# Reading nanobody mutations against TmoT

The target is the bacterial response regulator protein TmoT.

Target sequence: MSEEIDIEIVDDDESLCRALARLLRAAGYRNIHQSNSAEDFLLAAGRRNPSLLILDVRLPGMSGIDLLEHLRSTGSRIPVVLISSHDEELRRARDMHYDPVAFLSKPFEERDLLSVIHSINP

Starting nanobody, numbered sequentially along the chain: QVQLVESGGGLVQPGRSLRLSCAASGYISPDHGRAWYRQAPGKQRELVASIYGSGYTLYADSVKGRFTISRDNGKNTVYLQMNSLKPEDTAVYYCNVPARDYWGQGTQVTVSS

A model of the two together, with the target as the first chain:
Amino acid sequence: MSEEIDIEIVDDDESLCRALARLLRAAGYRNIHQSNSAEDFLLAAGRRNPSLLILDVRLPGMSGIDLLEHLRSTGSRIPVVLISSHDEELRRARDMHYDPVAFLSKPFEERDLLSVIHSINP
Amino acid sequence: QVQLVESGGGLVQPGRSLRLSCAASGYISPDHGRAWYRQAPGKQRELVASIYGSGYTLYADSVKGRFTISRDNGKNTVYLQMNSLKPEDTAVYYCNVPARDYWGQGTQVTVSS
């Protein structure tokens, strides 16, 4: 059930993306894809149509918060896990009310990531 | 509730410029983005330009290089500078605050010889 959802990771740090994908696969998620920028994600989104987005705030060009705002403005309600190493960025994003969204501070443990995913992906 | 009022539309010849303004009647967080949409008769409303809270801008391919979105947070106003206007730019232009689903009433832009 949870293993059948399509997860997209949007982060320009390829090493982190590989680590996240490995962690998610160990937890039983099988459909994991990656985009290295928000712009690349937008180009690919029509083909993949992911059911969950793991989104880093700091990206080259369009930021993760900009992408989240864009998605909501175009009617997308894809659940988003927004990650950042800067708590102030998460606090500002929380105040923008772009639900469904959950927040995860870096660094995080495997259990924190999985807990957040379960909280936002019914 | 916050009202959005567009102004600056009109009838112009091809190749000319117009500047649209959209003023808000109340407070809108500078962290929220602004957008311009347009709708020509018989067509679906389409996104023309967006400016996000970070200042990042996004444009429809049909207007890239000709249109510029900007904002003045102090005046709670967003602008659309439209250069090198073409007949296919003829439409009602709407400003929008996506995060709050606020829409203006629209301003007509007509480009005709």
């Amino acid at each position: 059930m949870s293993e059948e959802i399509d997860i997209e990771i949007v982060d320009d740090d390829e090493s982190l993306c590989r680590a996240l994908a490995r962690l998610l696969r160990a937890a039983g998620y099988r459909n994991i894809h990656q985009s290295n920028s928000a712009e690349d994600f937008l180009l690919a989104a029509g083909r993949r149509n992911p059911s969950l987005l793991i989104l880093d705030v700091r990206l080259p060009g369009m930021s993760g918060i900009d992408l989240l705002e864009h998605l909501r403005s175009t009617g997308s309600r894809i659940p988003v896990v927004l990650i950042s190493s800067h708590d102030e960025e998460l606090r500002r994003a929380r105040d923008m009310h772009y639900d469904p969204v959950a927040f995860l501070s870096k660094p995080f443990e495997e259990r924190d990531l999985l807990s957040v995913i379960h909280s936002i992906n019914p | 509730q916050v009202q959005l009022v567009e102004s600056g539309g009109g009838l112009v010849q091809p190749g000319r410029s117009l500047r649209l303004s959209c003023a808000a009647s109340g407070y809108i967080s500078p962290d929220h983005g602004r957008a311009w949409y347009r709708q020509a008769p018989g067509k679906q409303r389409e996104l023309v330009a967006s400016i996000y809270g970070s200042g990042y801008t996004l444009y429809a391919d049909s207007v890239k290089g000709r249109f510029t979105i900007s904002r003045d947070n102090g005046k709670n106003t967003v602008y659309l500078q439209m250069n090198s206007l073409k007949p296919e730019d003829t439409a009602v232009y709407y400003c929008n605050v996506p995060a709050r689903d606020y829409w203006g009433q629209g301003t007509q832009v007509t480009v005709s010889s």

All structures and binding changes here are computed predictions, not experimental observations.

## Variant 1

If Pro98→Arg is made in the binder's CDR3, is the predicted binding stronger or weaker?

Result: Stronger. Pro98 rests against the target's Ser73, whereas arginine lies along Glu69, and the binder's Ala99 gains contacts with Arg72 and Ser73. No salt bridge appears, so the benefit may come from longer reach and a resettled loop. This variant becomes the reference, the best design so far, on which new mutations are made.

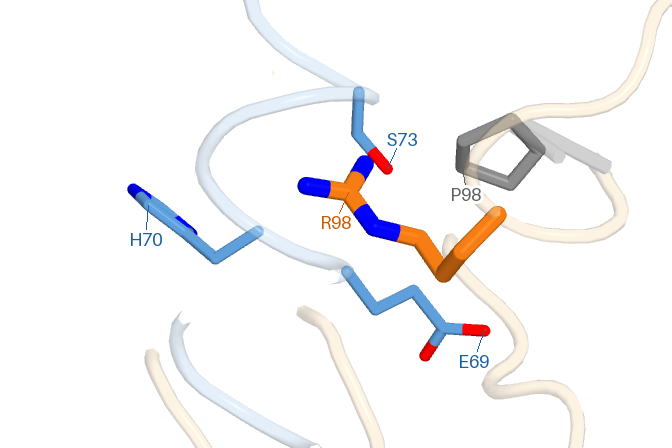
Pro98→Arg near the target's Glu69, His70 and Ser73, with the old side chain gray, the new one orange and target residues blue. Here and below, any dashes link polar atoms that lie close in one sampled model; only those that persist from model to model count as bonds in the text.

## Variant 2

Relative to the reference, do Gly33→Leu in CDR1 and Ser54→Asn in CDR2 give a tighter or looser predicted binder?

Result: Far looser. The model finds no reliable way to dock it. In the reference, the Gly33 backbone hydrogen-bonds to the target's Glu69, and Ser54 to Asp66. Larger side chains may crowd these close approaches, though either mutation could be responsible.

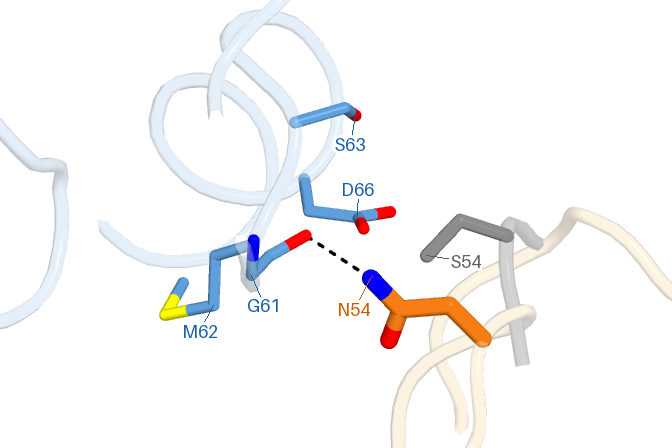
Ser54→Asn near the target's Met62, Ser63 and Asp66.

## Variant 3

Evaluate His32→Tyr, Gly53→Thr and Arg100→Asn, one in each CDR: is the predicted binder better, worse or equivalent?

Result: Much worse. His32 normally touches the target's Met96 and hydrogen-bonds to its Tyr98, Gly53 grazes Asp66, and Arg100 bonds to the Met96 backbone. With no dependable model of the new complex, the contacts cannot explain the loss.

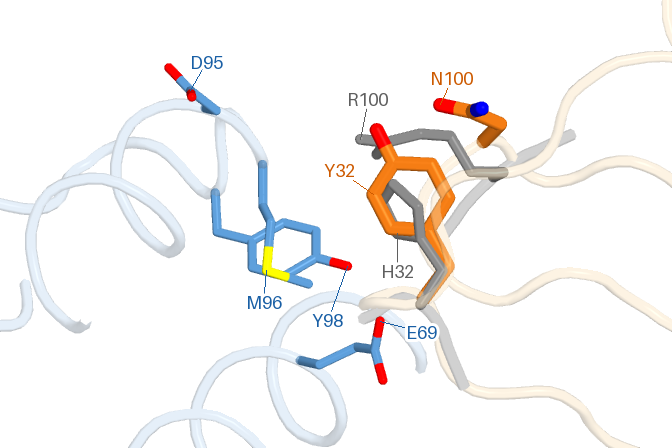
His32→Tyr and Arg100→Asn, overlaid on the reference pose near the target's Glu69, Met96 and Tyr98.

## Variant 4

Do Asp31→Glu in CDR1 plus Arg98→Ser and Ala99→Tyr in CDR3 enhance predicted binding?

Result: No, they reduce it sharply. Glu31 still touches the target's Arg92 but loses aspartate's salt bridge to it and the contact with Met96. Ser98 adds a hydrogen bond to Glu69, while Tyr99 keeps alanine's neighbors but drops the backbone bond to Ser73. The lost bonds plausibly outweigh the new one.

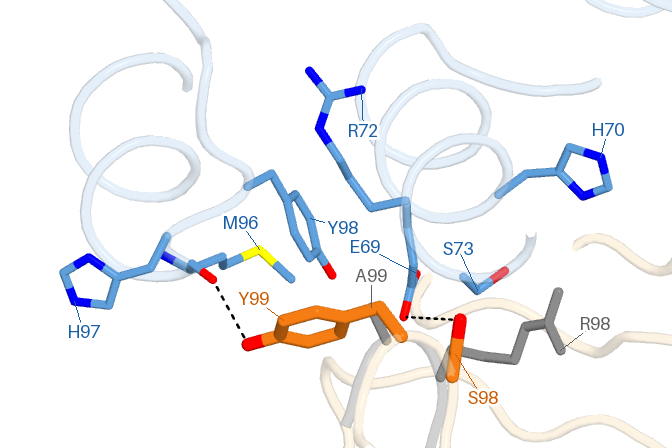
Ala99→Tyr and Arg98→Ser near the target's Glu69, Arg72, Ser73 and Tyr98.

## Variant 5

Do Tyr56→Arg in CDR2 plus Arg98→Leu and Arg100→Leu in CDR3 reduce predicted affinity?

Result: Yes, greatly. No convincing complex emerges. The reference's Tyr56 hydrogen-bonds to the target's Glu39 and covers Gly61 and Met62, while its two arginines meet Glu69 and the Met96 backbone. This variant alone cannot show which loss matters.

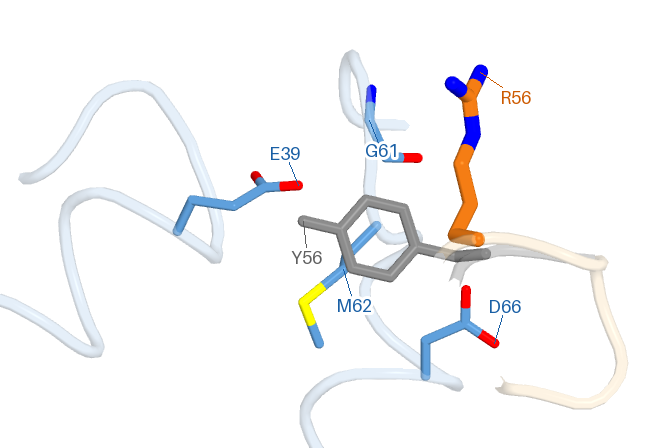
Tyr56→Arg near the target's Glu39, Gly61 and Met62.

## Variant 6

With Arg100→Lys in CDR3, would you expect a stronger or weaker binder?

Result: Neither; the prediction is comparable to before. Lysine keeps the positive charge but only brushes the target's Met96, giving up arginine's hydrogen bond to that backbone. The bond therefore seems dispensable. The reference keeps Arg100.

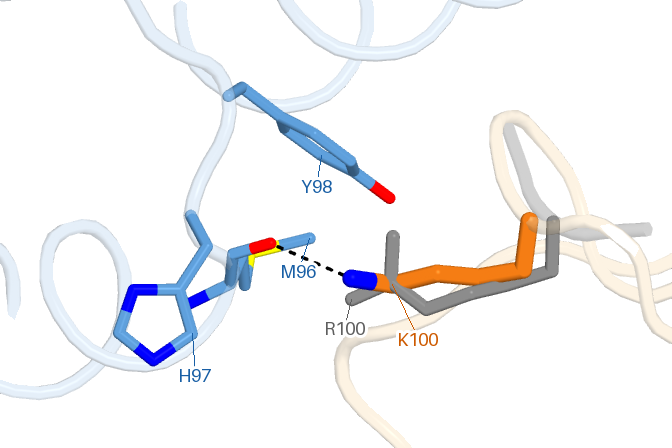
Arg100→Lys near the target's Met96, His97 and Tyr98.

## Variant 7

Is a variant with Gly33→Asn in CDR1 plus Tyr52→Trp and Ser54→Gly in CDR2 predicted to bind more tightly or more loosely?

Result: Much more loosely. Its placement on the target is uncertain. Tyr52 had contacted the target's Met62, Asp66 and His70, hydrogen-bonding to the last. Tryptophan is bulkier and has no hydroxyl, glycine removes the serine that bonded to Asp66, and Asn33 may crowd Glu69. Any of these could contribute.

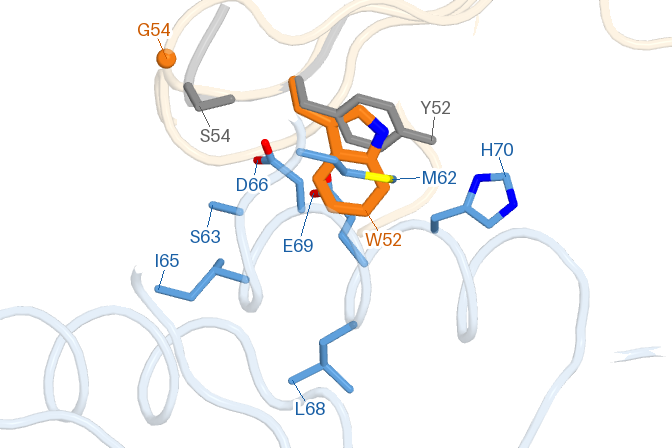
Tyr52→Trp and Ser54→Gly, overlaid on the reference pose near the target's Met62, Asp66 and His70.

## Variant 8

Evaluate Leu58→Asn in CDR2 with Arg98→Leu and Arg100→Leu in CDR3: better, worse or equivalent in predicted binding?

Result: Worse. Leu98 touches the target's Glu69 and Ser73, but Asn58 loses leucine's faint contact with Met62 and His70, and Leu100 no longer holds Met96. The binder's Ala99 also loses its backbone bond to Ser73. Variant 5 shares both CDR3 mutations and fares far worse, casting suspicion on its Tyr56→Arg.

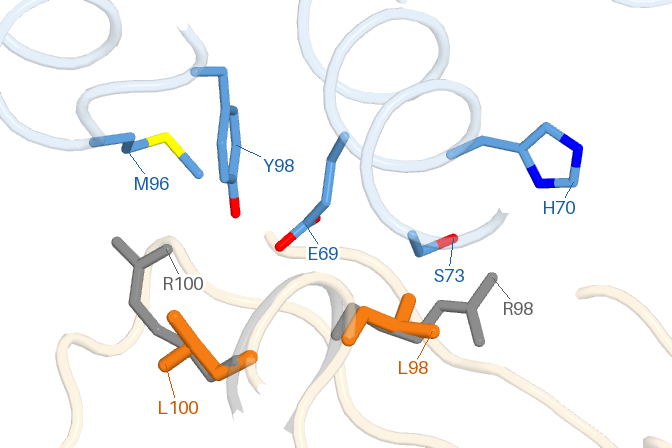
Arg98→Leu and Arg100→Leu near the target's Glu69, Ser73 and Met96.

## Variant 9

Do His32→Asn in CDR1 plus Gly53→Tyr and Leu58→Met in CDR2 enhance predicted binding?

Result: Yes, they enhance it. Asn32 stays against the target's Met96 and hydrogen-bonds to Glu69 in place of Tyr98. Tyr53 reaches Arg92, which glycine did not, and flexible Met58 settles against His70. The broader contact probably helps, though the credit cannot be divided. All three mutations enter the reference.

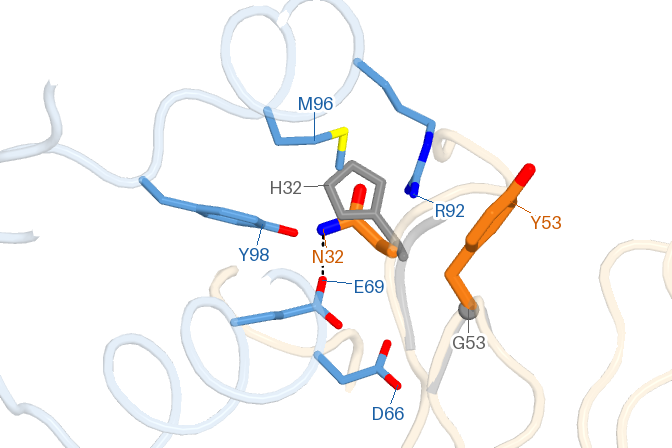
His32→Asn and Gly53→Tyr near the target's Glu69, Arg92 and Met96.

## Variant 10

Does Tyr52→Lys in CDR2 reduce predicted affinity?

Result: Yes, severely. The model can no longer place the binder with confidence. Tyr52 spans the target's Met62, Asp66, Glu69 and His70 and hydrogen-bonds to His70. Lysine's charge might seem suited to the two acids, but a thin chain apparently cannot replace the broad ring and its hydroxyl.

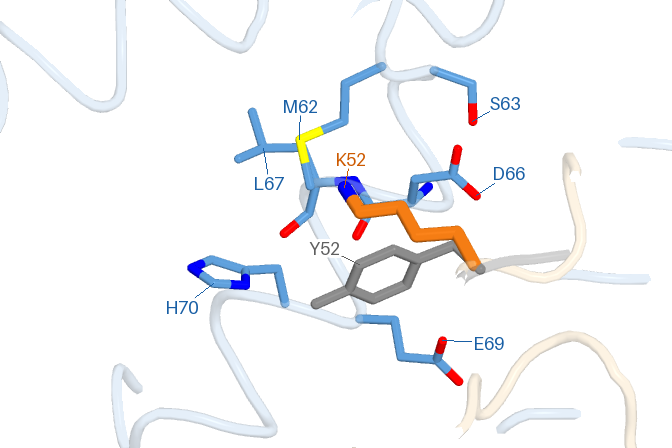
Tyr52→Lys, overlaid on the reference pose near the target's Met62, Asp66, Glu69 and His70.

## Variant 11

If Arg98→Gly is made in CDR3, is the predicted binding stronger or weaker?

Result: Weaker. In this reference, arginine lies against the target's Glu69 and hydrogen-bonds to Ser73, whereas glycine hardly reaches the surface. Contacts elsewhere shift in both directions. The position seems to benefit from a side chain covering Glu69, and glycine may also loosen the loop.

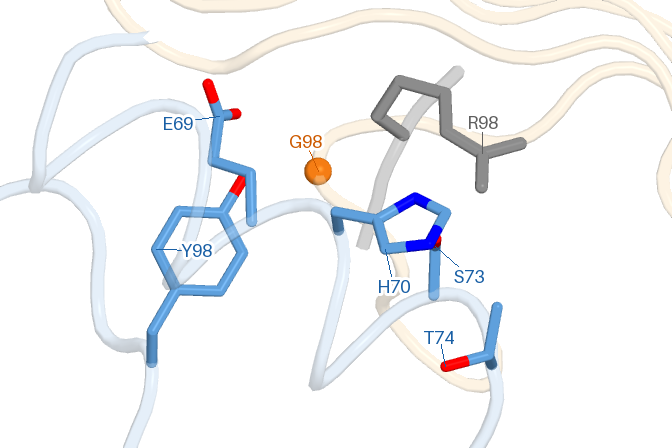
Arg98→Gly near the target's Glu69, Ser73 and Tyr98.

## Variant 12

Relative to the reference, is Tyr56→Arg alone, in CDR2, a tighter or looser predicted binder?

Result: Far looser. No trustworthy binding mode is found, so this mutation could by itself account for variant 5. Although the target's Glu39 is acidic, a positive charge seems a poor substitute for a tyrosine that both bonds to it and lies over Gly61 and Met62.

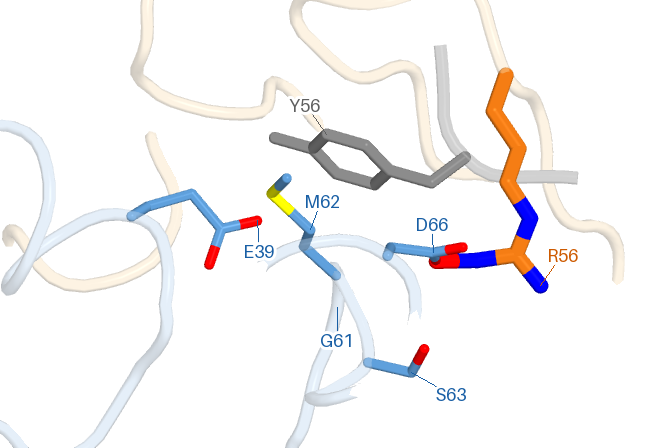
Tyr56→Arg near the target's Glu39, Gly61, Met62 and Asp66.

## Variant 13

Evaluate Tyr56→Leu at the same site: better, worse or equivalent, as modelled?

Result: Much worse. The docking is again unreliable. Leucine is hydrophobic, but it is shorter, is not flat and cannot hydrogen-bond to the target's Glu39. Together with arginine, it suggests that the site needs tyrosine's combination of ring and polar tip.

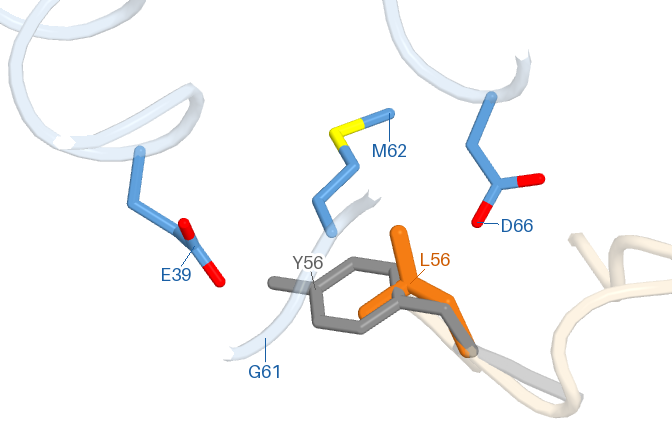
Tyr56→Leu, overlaid on the reference pose near the target's Glu39, Gly61 and Met62.

## Variant 14

Does Asn32→Ile in CDR1 enhance predicted binding?

Result: No, it reduces it. Isoleucine keeps the contact with the target's Met96 but loses the hydrogen bond to Glu69. The binder's Asp31 also slips from Arg92 and Met96, although Tyr53 gains contacts. A side chain able to hydrogen-bond seems preferable here.

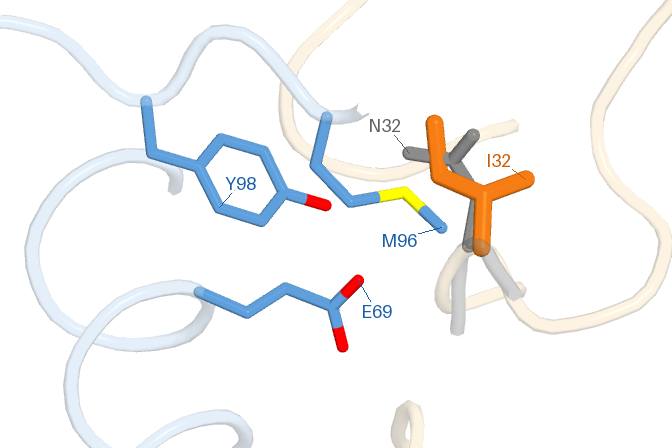
Asn32→Ile near the target's Glu69, Met96 and Tyr98.

## Variant 15

Does Asp31→Thr in CDR1 reduce predicted affinity?

Result: Yes, it reduces it. Both residues touch the target's Arg92 and Met96, and only the binder's Ser29 loses a contact, with Met96. The contacts explain little, but removing a negative charge beside Arg92 may be costly.

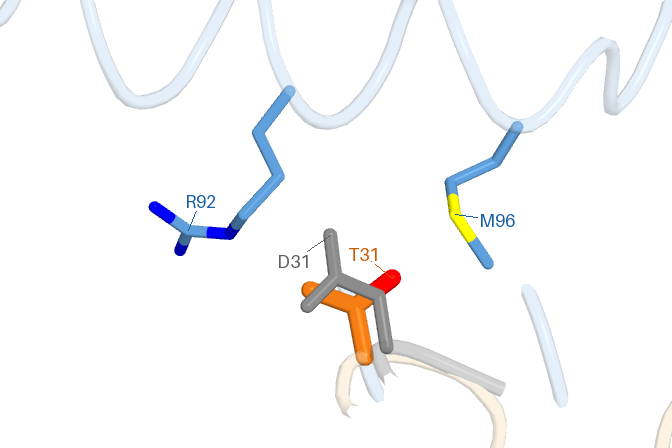
Asp31→Thr near the target's Arg92 and Met96.

## Variant 16

With Ser29→Asn in CDR1 and Arg98→Leu in CDR3, would you expect a stronger or weaker binder?

Result: Stronger, by prediction. Asn29 trades serine's contact with the target's Met96 for a hydrogen bond to the Asp95 backbone. Leu98 still covers Glu69 and, in place of arginine's bond to Ser73, bonds through its backbone to the target's Tyr98. The binder's Asn32 switches its bonding from Glu69 to the Met96 backbone and Tyr98.

This network may explain the gain, and it suggests that binder position 98 need not be charged. Neither mutation is tested alone, and both join the reference.

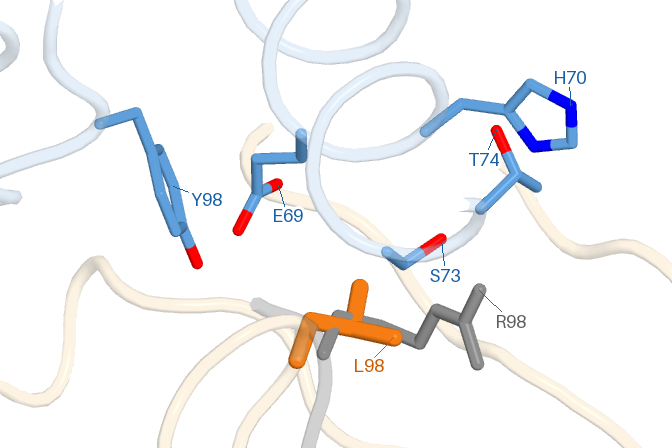
Arg98→Leu near the target's Glu69, Ser73 and Tyr98.

## Variant 17

Do Asn29→Lys in CDR1 plus Ser54→His and Tyr56→Val in CDR2 give a tighter or looser predicted binder?

Result: Far looser. The model settles on no credible complex. The replaced residues had hydrogen-bonded to the target's Asp95 backbone, Asp66 and Glu39, respectively. Given variants 12 and 13, losing Tyr56 may be enough, leaving the other two mutations unjudged.

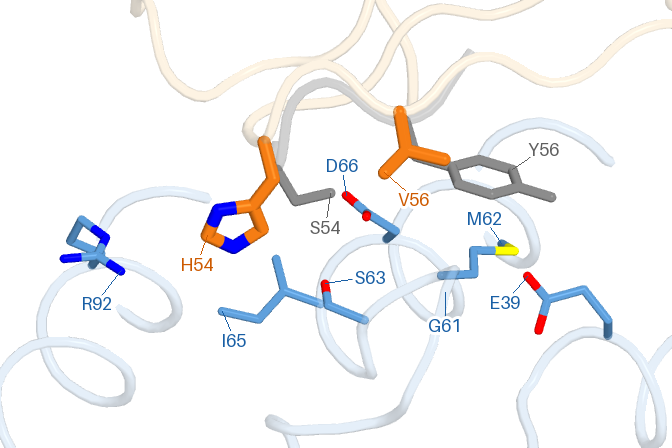
Tyr56→Val and Ser54→His near the target's Glu39, Gly61, Met62 and Asp66.

## Variant 18

Evaluate Tyr53→Asn in CDR2: better, worse or equivalent in predicted binding?

Result: Worse. Tyr53 lies against the target's Ile65, Arg92 and Met96, hydrogen-bonds to Arg92, and makes backbone bonds to Asp66 and Glu69. Asparagine only skims Asp66 and Arg92, and the binder's Asn29 and Asn32 lose their bonds to the target backbone. The large ring appears to fill this space and steady CDR1 as well.

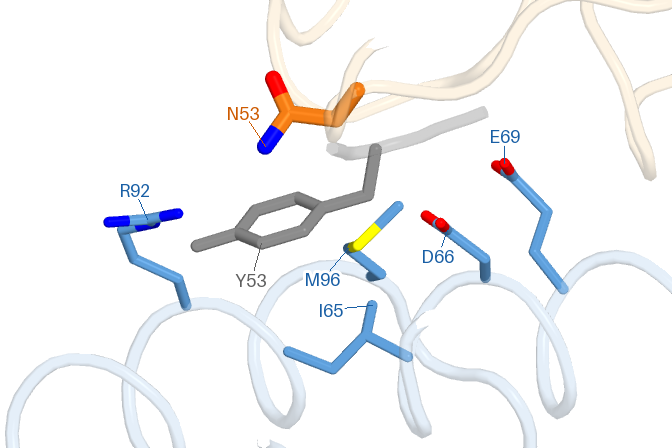
Tyr53→Asn near the target's Ile65, Asp66, Arg92 and Met96.

## What the predictions favor

Variant 16 is the best design overall, with a confidently modelled interface and far better predicted binding than the start. It carries Ser29→Asn, His32→Asn, Gly53→Tyr, Leu58→Met and Pro98→Leu.

Final sequence: QVQLVESGGGLVQPGRSLRLSCAASGYINPDNGRAWYRQAPGKQRELVASIYYSGYTMYADSVKGRFTISRDNGKNTVYLQMNSLKPEDTAVYYCNVLARDYWGQGTQVTVSS

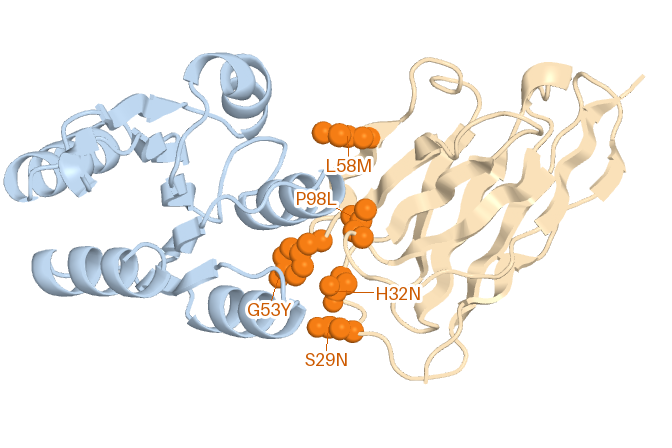
The final complex, with the target pale blue, the binder pale orange and side chains that differ from the start as orange spheres.

The predictions favor three CDR2 tyrosines at the core: Tyr52 across the target's Met62, Asp66, Glu69 and His70, Tyr53 against Ile65, Arg92 and Met96, and Tyr56 over Gly61 and Met62 with a bond to Glu39. Beside them, the binder's Ser54 bonds to Asp66 and Met58 touches Met62 and His70.

In CDR1, they favor compact polar residues: Asp31 facing the target's Arg92, and Asn29 and Asn32 bonding to the stretch from Asp95 to Tyr98. In CDR3, position 98 suits a side chain that covers Glu69, such as arginine or leucine, and position 100 accepts arginine or lysine.

They disfavor replacing the tyrosines, even with positive residues facing the target's acids, as well as threonine at binder position 31, isoleucine at 32 and glycine at 98. Keeping Gly33, Ser54 and Ala99 small also looks prudent, though these change only in combination with other mutations.